Side-chain swaps in a minibinder against a bacterial nucleotidyltransferase domain

The target was a bacterial nucleotidyltransferase domain-containing protein: MISRITNGTISNHIAGLCQSIVDKFRPHKVILFGSYAYGTPAPDSDIDLLVVMPYAGKEMEKMVEVRRLLDSSMPVDVLVKTPHQIEEQIGLGDLFINEVLEKGKVLYEAGDS

The starting binder was a 70-residue minibinder: PRTLREEIREALRERNFRIFRSYLKTIKYEAGMALFEVARGRNEEEAREKLEELREIYREAIEELERELR

Predicted starting complex, target first:
Amino acid sequence: MISRITNGTISNHIAGLCQSIVDKFRPHKVILFGSYAYGTPAPDSDIDLLVVMPYAGKEMEKMVEVRRLLDSSMPVDVLVKTPHQIEEQIGLGDLFINEVLEKGKVLYEAGDS
Amino acid sequence: PRTLREEIREALRERNFRIFRSYLKTIKYEAGMALFEVARGRNEEEAREKLEELREIYREAIEELERELR
């Protein structure tokens, strides 16, 4: 049996943010990107999250809604994209979105069961 | 629903510069993706409108910050 390795306080914060998003919005996927996923975080680094879900209304207003729900002592940057937008940006070869999908850490993915 | 402009103004009014910076970072990400759409000729009219809106939001944010620091 491999003993469980317990991460520090920052991992618990990130997990809590993800759970808040999941509980309220039931997204398809939540991906951690940026310095906390594949860079070298500094004390003032943002926690960077991509939330993939359908939504109604304007994209920037939905992003604001998600950000305001989060209770964080650290800066949190949230991007909200629909599955269709993600597919389009992959097809365009967008360098940013492809890096997030390739190197990011999937914190949550909705299952069919 | 709250707009991005309203959020930036509130962050500055409350002197929450961490939140202010995070919204400027969001503007950077969104502008980069929209610029790439323009460069590839996909959704070009919508992407150009988004870039102009983001540019105006950024300009307003900097002007508001300058007033706050006086």
């Amino acid at each position: 049996m491999i003993s469980r390795i317990t991460n520090g306080t920052i991992s618990n914060h990130i997990a809590g943010l993800c759970q808040s998003i999941v509980d309220k919005f039931r997204p398809h996927k939540v991906i951690l990107f940026g310095s906390y996923a594949y860079g070298t975080p500094a004390p003032d680094s943002d926690i960077d999250l991509l939330v993939v879900m359908p939504y109604a209304g304007k994209e920037m207003e939905k992003m604001v809604e998600v950000r305001r729900l989060l209770d964080s002592s650290m800066p949190v940057d949230v991007l909200v994209k629909t599955p269709h937008q993600i597919e389009e940006q992959i097809g365009l070869g967008d360098l940013f979105i492809n890096e997030v999908l390739e190197k990011g850490k999937v914190l949550y993915e909705a299952g069919d069961s | 629903p709250r707009t991005l402009r309203e959020e930036i103004r509130e962050a500055l009014r409350e002197r929450n510069f961490r939140i202010f910076r995070s919204y400027l970072k969001t503007i950077k990400y969104e502008a980069g993706m929209a610029l790439f759409e323009v460069a590839r000729g996909r959704n070009e009219e919508e992407a150009r409108e988004k870039l102009e809106e983001l540019r105006e939001i950024y300009r307003e944010a900097i002007e508001e910050l300058e007033r706050e620091l006086r």

All structures and binding outcomes here were computed, and none was measured.

The first design carried Y23V/F36Q/E37D/K50I and was predicted to bind far less readily than the starting binder, which remained the incumbent, or best design so far. No reliable complex emerged. Binder Y23 had rested on target M63 and R67, F36 on target L92, G93 and D94, and K50 had formed a salt bridge with target E59. Removing both rings and a charge pair may have been too much, though no single swap could be blamed.

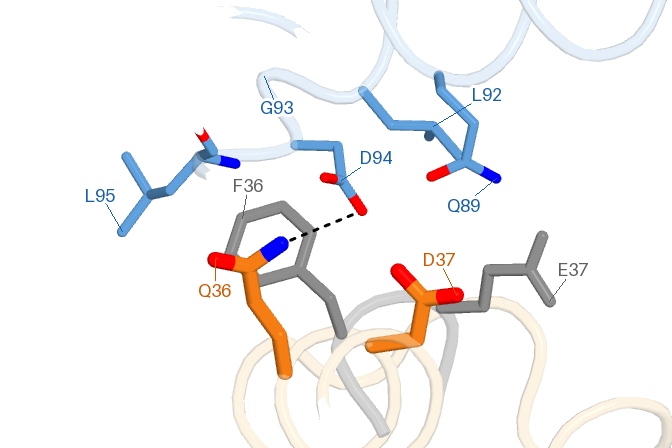
F36Q and E37D near target Q89, L92 and D94, with old side chains gray, new ones orange and target residues blue. Only one of the repeated predictions is pictured each time, with dashes for its possible hydrogen bonds; only those that persist from model to model count as bonds in the text.

Introduced into the incumbent, R18E/E30R/R40H/K50Q produced a large loss in predicted binding and left the pose uncertain. Binder E30 had paired with target K81, so arginine there would face a like charge, while glutamine at 50 could not keep the salt bridge to target E59. The arginines that lay against target P75 and L92 were also replaced.

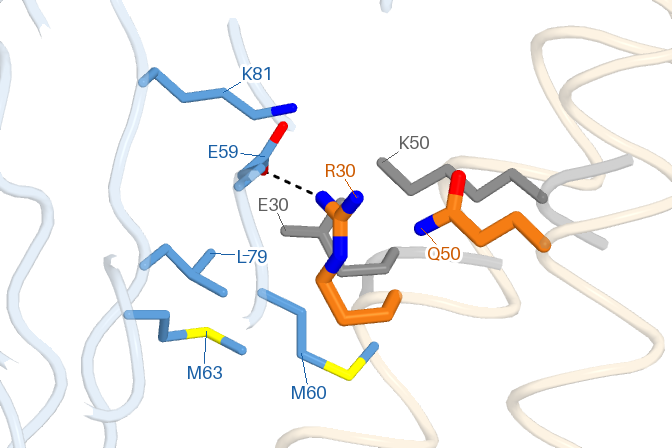
E30R and K50Q near target E59, M60 and K81.

R2I/L4V/S22D/Y23L was predicted to make a much poorer binder, with no dependable placement on the target. In the binder's second helix, S22 had hydrogen-bonded to target R67, and Y23 had covered target M63 and R67. Aspartate might seem a natural partner for arginine, but acidic target residues also lay nearby. Any relief from removing binder R2, close to the like charge of target R68, did not rescue the set.

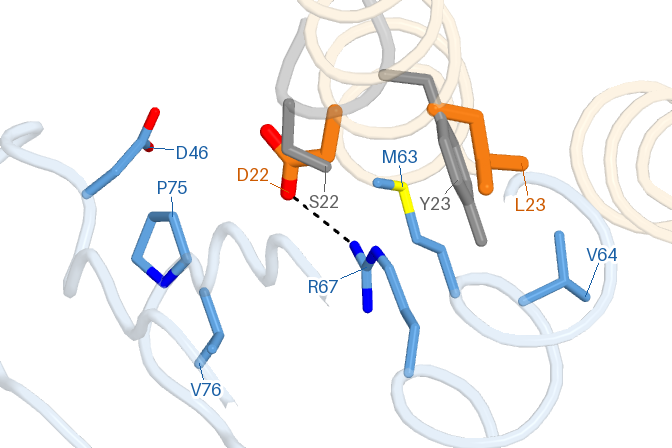
S22D and Y23L near target D46, M63 and R67.

With K25R/F36R swapped in, the modelled binder ended up weaker. Binder R25 kept the lysine's salt bridges to target D46 and D48 but no longer packed against target D77. R36 gained a salt bridge to target D94 while giving up the ring's contact with target L92 and G93. The added charge pairing apparently did not repay the lost packing.

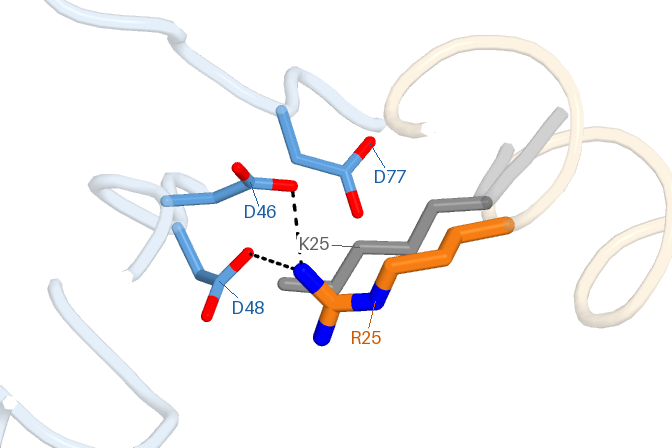
K25R near target D46, D48 and D77.

For the K25A design, expected binding was far weaker than the incumbent's, and no convincing pose remained. Binder K25 had reached from the second helix into an acidic cluster, target D46, D48 and D77. Alanine has neither the reach nor the charge, and this lone swap suggested that the lysine was an anchor.

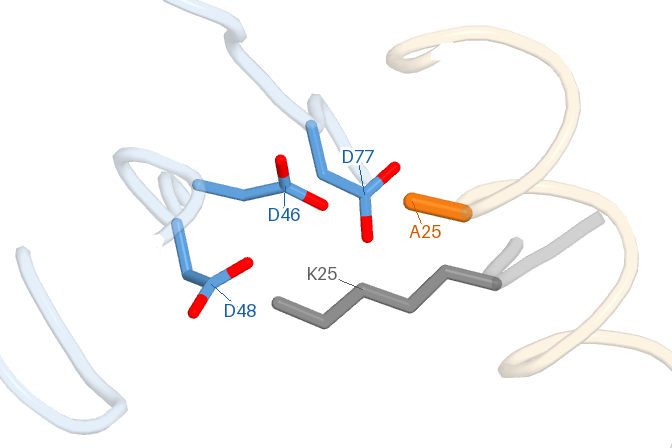
K25A near target D46, D48 and D77.

L4I was about neutral for predicted binding and was not kept. In the binder's first helix, either side chain only grazed target M60, M63 and V64, so rearranging its branches probably mattered little.

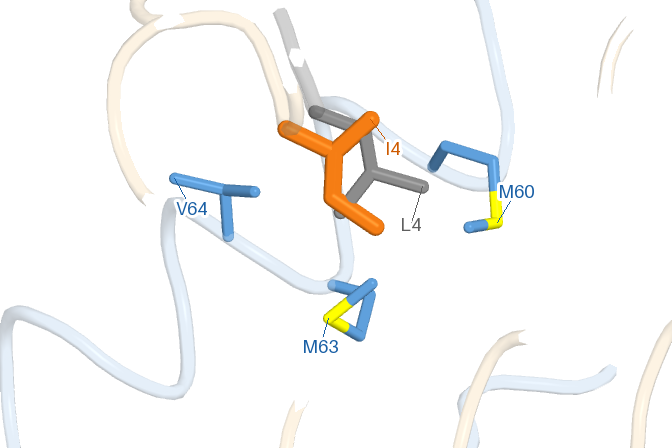
L4I near target M60, M63 and V64.

Given Y29W/E30V, the binder was predicted to bind more readily, and this design became the incumbent. Binder W29 kept the tyrosine's contacts with target F33, D77, L79 and F96 and also reached target D48. V30 traded the salt bridge to target K81 for packing on target M63 as well as M60, and removed a negative charge near target E59. Broader nonpolar contact may have outweighed that lost bridge and the hydrogen bonds lost by binder T26, but neither swap was tested alone.

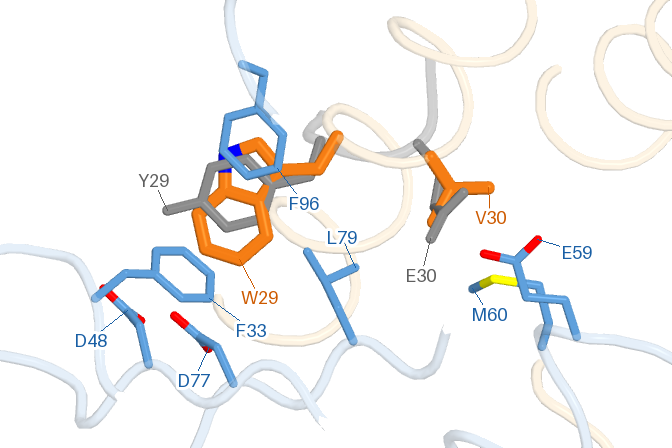
Y29W and E30V near target F33, M60, L79 and F96.

Adding E7L/R18G/R21A/E37G caused a steep drop in computed binding, with no trustworthy complex. The set removed binder E7's salt bridge to target R68, R21's to target D46, and E37's hydrogen bond to target Q89. It also put glycines, which tend to destabilize helices, into the main binding helix.

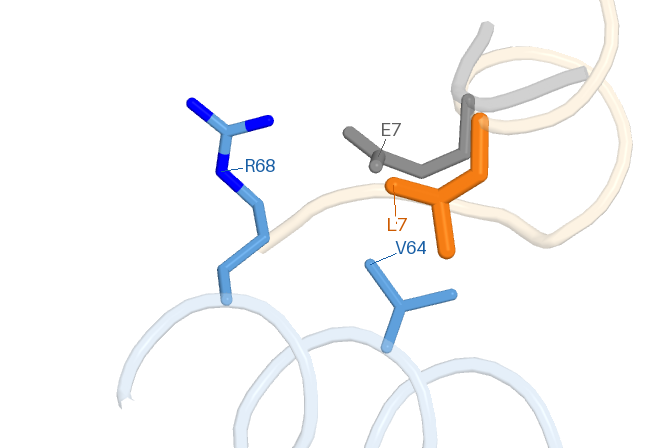
E7L near target V64 and R68, laid onto the incumbent's pose.

R21G/S22H/K25H/R42W was expected to leave a far poorer binder, and its position on the target was unresolved. Binder R21, S22 and K25 had formed a polar network with target D46, D48, R67 and D77. Histidine is mostly uncharged at neutral pH, so it was probably a poor substitute for the lysine. Tryptophan at 42 also could not keep the salt bridge to target E88.

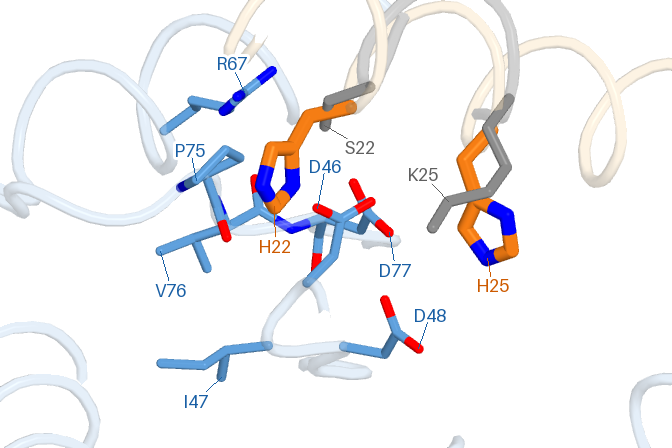
S22H and K25H near target D46, D48, R67 and D77, laid onto the incumbent's pose.

Swapping in M33F gave a much weaker binder in the prediction. The new ring kept the methionine's contacts with target L79, K81, Q89 and F96 and added target D94, while binder T26 lost its packing on target M63. These contacts did not explain so large a loss. Possibly a flexible methionine fitted where a rigid ring disturbed the seating of the helix.

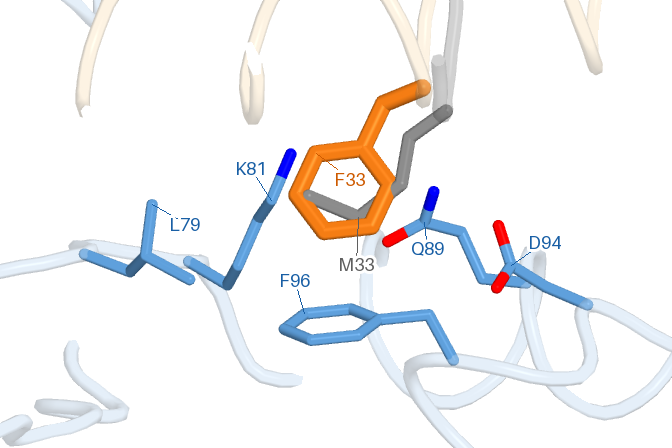
M33F near target L79, K81, Q89, D94 and F96.

With L35A, predicted binding was on par with the incumbent's, and the swap was dropped. Neither side chain at this binder position touched the target consistently. Binder R21 lost its salt bridge to target D46 without evident cost.

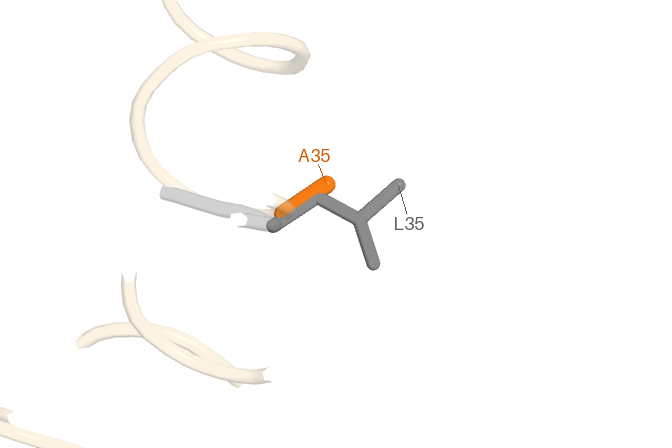
L35A, with no target residue close enough to be drawn.

R18K/I19K hindered modelled binding. Binder K18 still lay against target P75 but lost the arginine's contact with target D44. K19 only brushed target R67, where isoleucine had packed, and binder R21 again lost its bridge to target D46. Thinner contact along this stretch of helix was a plausible cause.

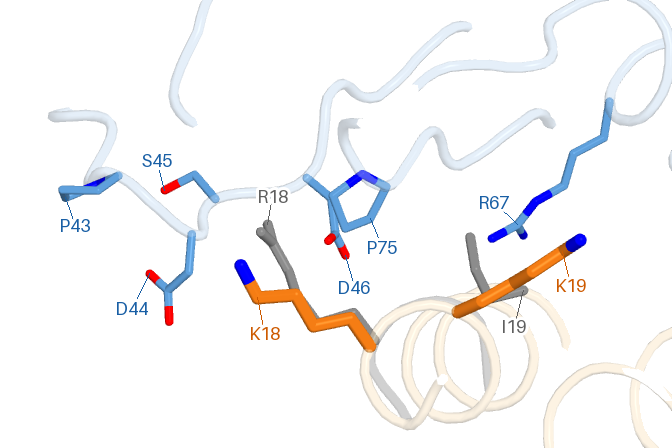
R18K and I19K near target D44, R67 and P75.

Carrying P1H, the binder was predicted to bind about as before, so the incumbent stayed. The histidine made a hydrogen bond to target E61, where proline had lacked a lasting contact. A bond at an exposed chain end competes with water, which may be why it added little.

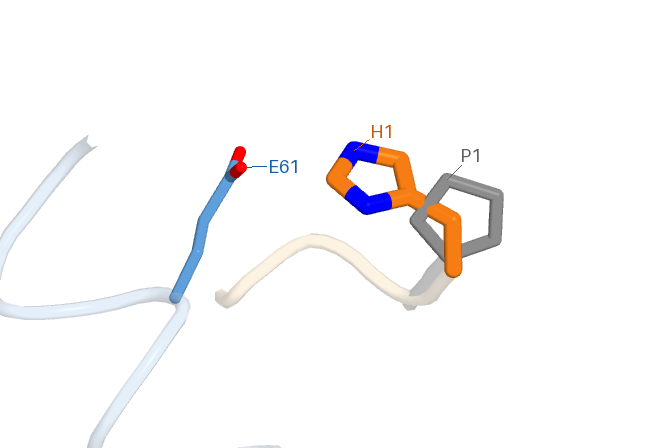
P1H near target E61.

P1H/E44V produced no net change in computed binding and was also set aside. This time binder H1 packed against target E61 without the hydrogen bond, suggesting a loosely defined interaction. Position 44, in the binder's third helix, had no regular target contact as either residue.

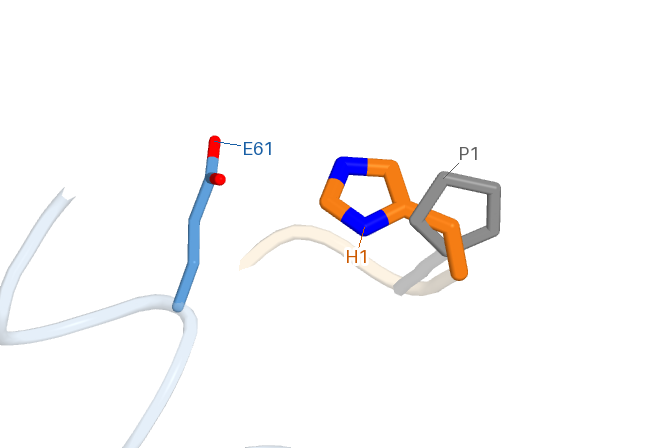
P1H near target E61, in the design that also carried E44V.

I19K/W29I/V30E/R42Y was predicted to make a better binder and became the new incumbent. Binder Y42, in the loop after the second helix, replaced a salt bridge to target E88 with a hydrogen bond and packed on both target E88 and L92. The restored E30 regained its bridge to target K81. Yet I29 packed only on target F96, and K19 sat near the like charge of target R68. No swap could be credited alone, but the gain showed that the earlier tryptophan and valine were not essential.

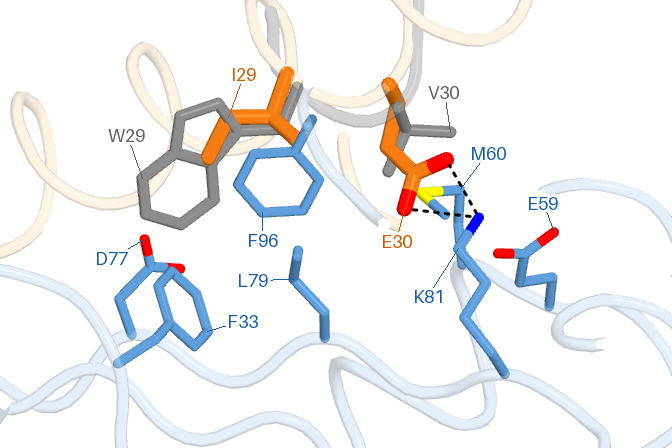
W29I and V30E near target M60, K81 and F96.

Once E7H/R21S was swapped in, the binder came out far weaker in the model, with no credible pose. Binder E7 had paired with target R68 and packed on target V64, while R21 had held target D44 through both its side chain and its backbone. Neither replacement was likely to sustain those salt bridges.

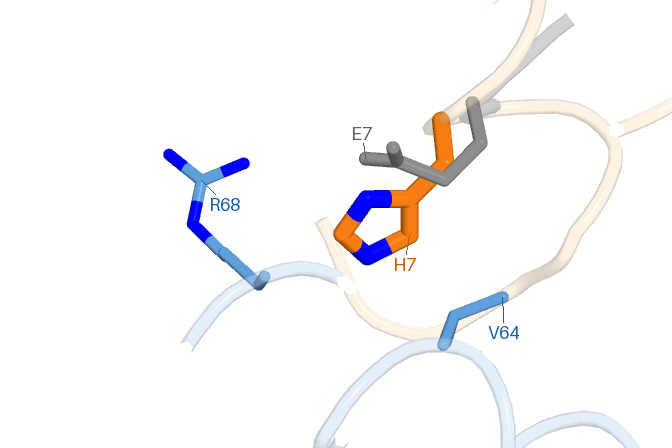
E7H near target V64 and R68.

For R21P/K25E/E37L/K50N, expected binding fell far below the incumbent's, and the complex was uncertain. Glutamate at binder position 25 would put a negative charge among target D46, D48 and D77, and proline at 21 could distort the helix. Leucine at 37 could not hydrogen-bond to target Q89, nor could asparagine at 50 form a salt bridge with target E59.

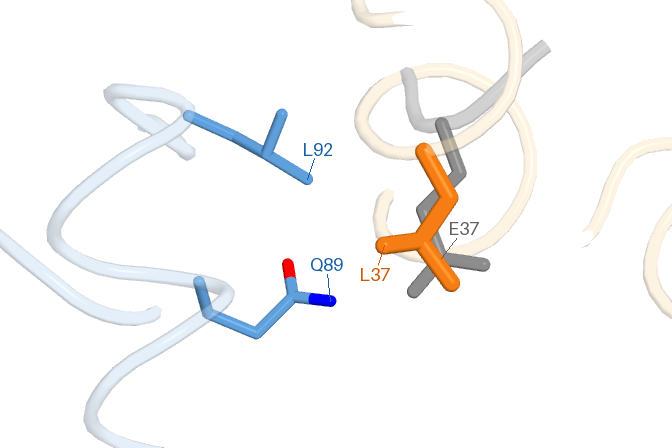
E37L near target Q89 and L92, laid onto the incumbent's pose.

E7K/E10K greatly hindered predicted binding and gave no settled pose. Both glutamates, in the binder's first helix, had formed salt bridges with target R68. Reversing their charges presumably turned that attraction into repulsion.

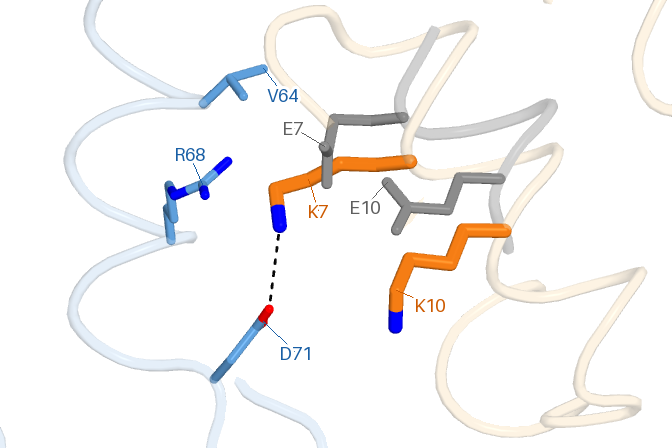
E7K and E10K near target V64, R68 and D71.

With T26V, the binder was predicted to bind more readily, and the swap was kept. Binder T26 had hydrogen-bonded to target R67 and D77, whereas valine, similar in shape but nonpolar, packed on target D77 and L79. Around it, binder I29 reached target L79, K25 packed on target D77, and S22 exchanged its bond to target R67 for one to the backbone of target V76. Closer seating against this target strand probably outweighed the lost polar contacts.

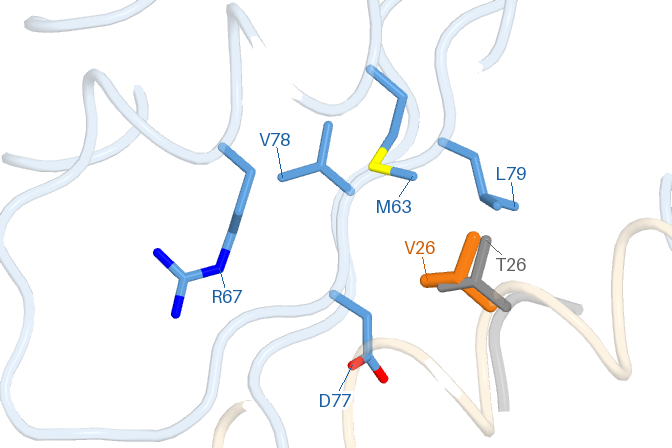
T26V near target R67, D77 and L79.

This design was the best overall, with a confidently modelled interface and far better predicted binding than the start. Its net changes were I19K/T26V/Y29I/R42Y: PRTLREEIREALRERNFRKFRSYLKVIKIEAGMALFEVARGYNEEEAREKLEELREIYREAIEELERELR

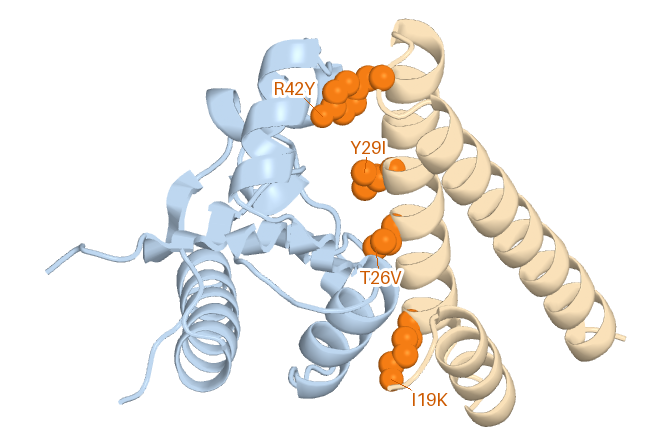
The final complex, with the target pale blue, the binder pale orange and side chains that differ from the start as orange spheres.

Against this target, the predictions favored a nonpolar face on the binder's second helix, bordered by matched charges. Single swaps gave the clearest evidence: lysine over alanine at binder position 25 for the target's D46, D48 and D77 cluster, valine over threonine at 26 against target D77 and L79, and methionine over phenylalanine at 33 beside target K81, Q89 and F96.

Grouped swaps gave more tentative support for acidic residues at binder positions 7 and 10 facing target R68, arginine at 21 near target D44 and D46, a small serine at 22, and lysine at 50 for target E59. The favored design also had aromatic rings at 23 against target M63 and R67, and at 36 and 42 against target L92. Positions 29 and 30 accepted more than one combination, while the swaps tried at 1, 4, 35 and 44 made little difference. The predictions argued against reversing paired charges, shortening K25, putting a ring at 33, or stripping several contacts at once.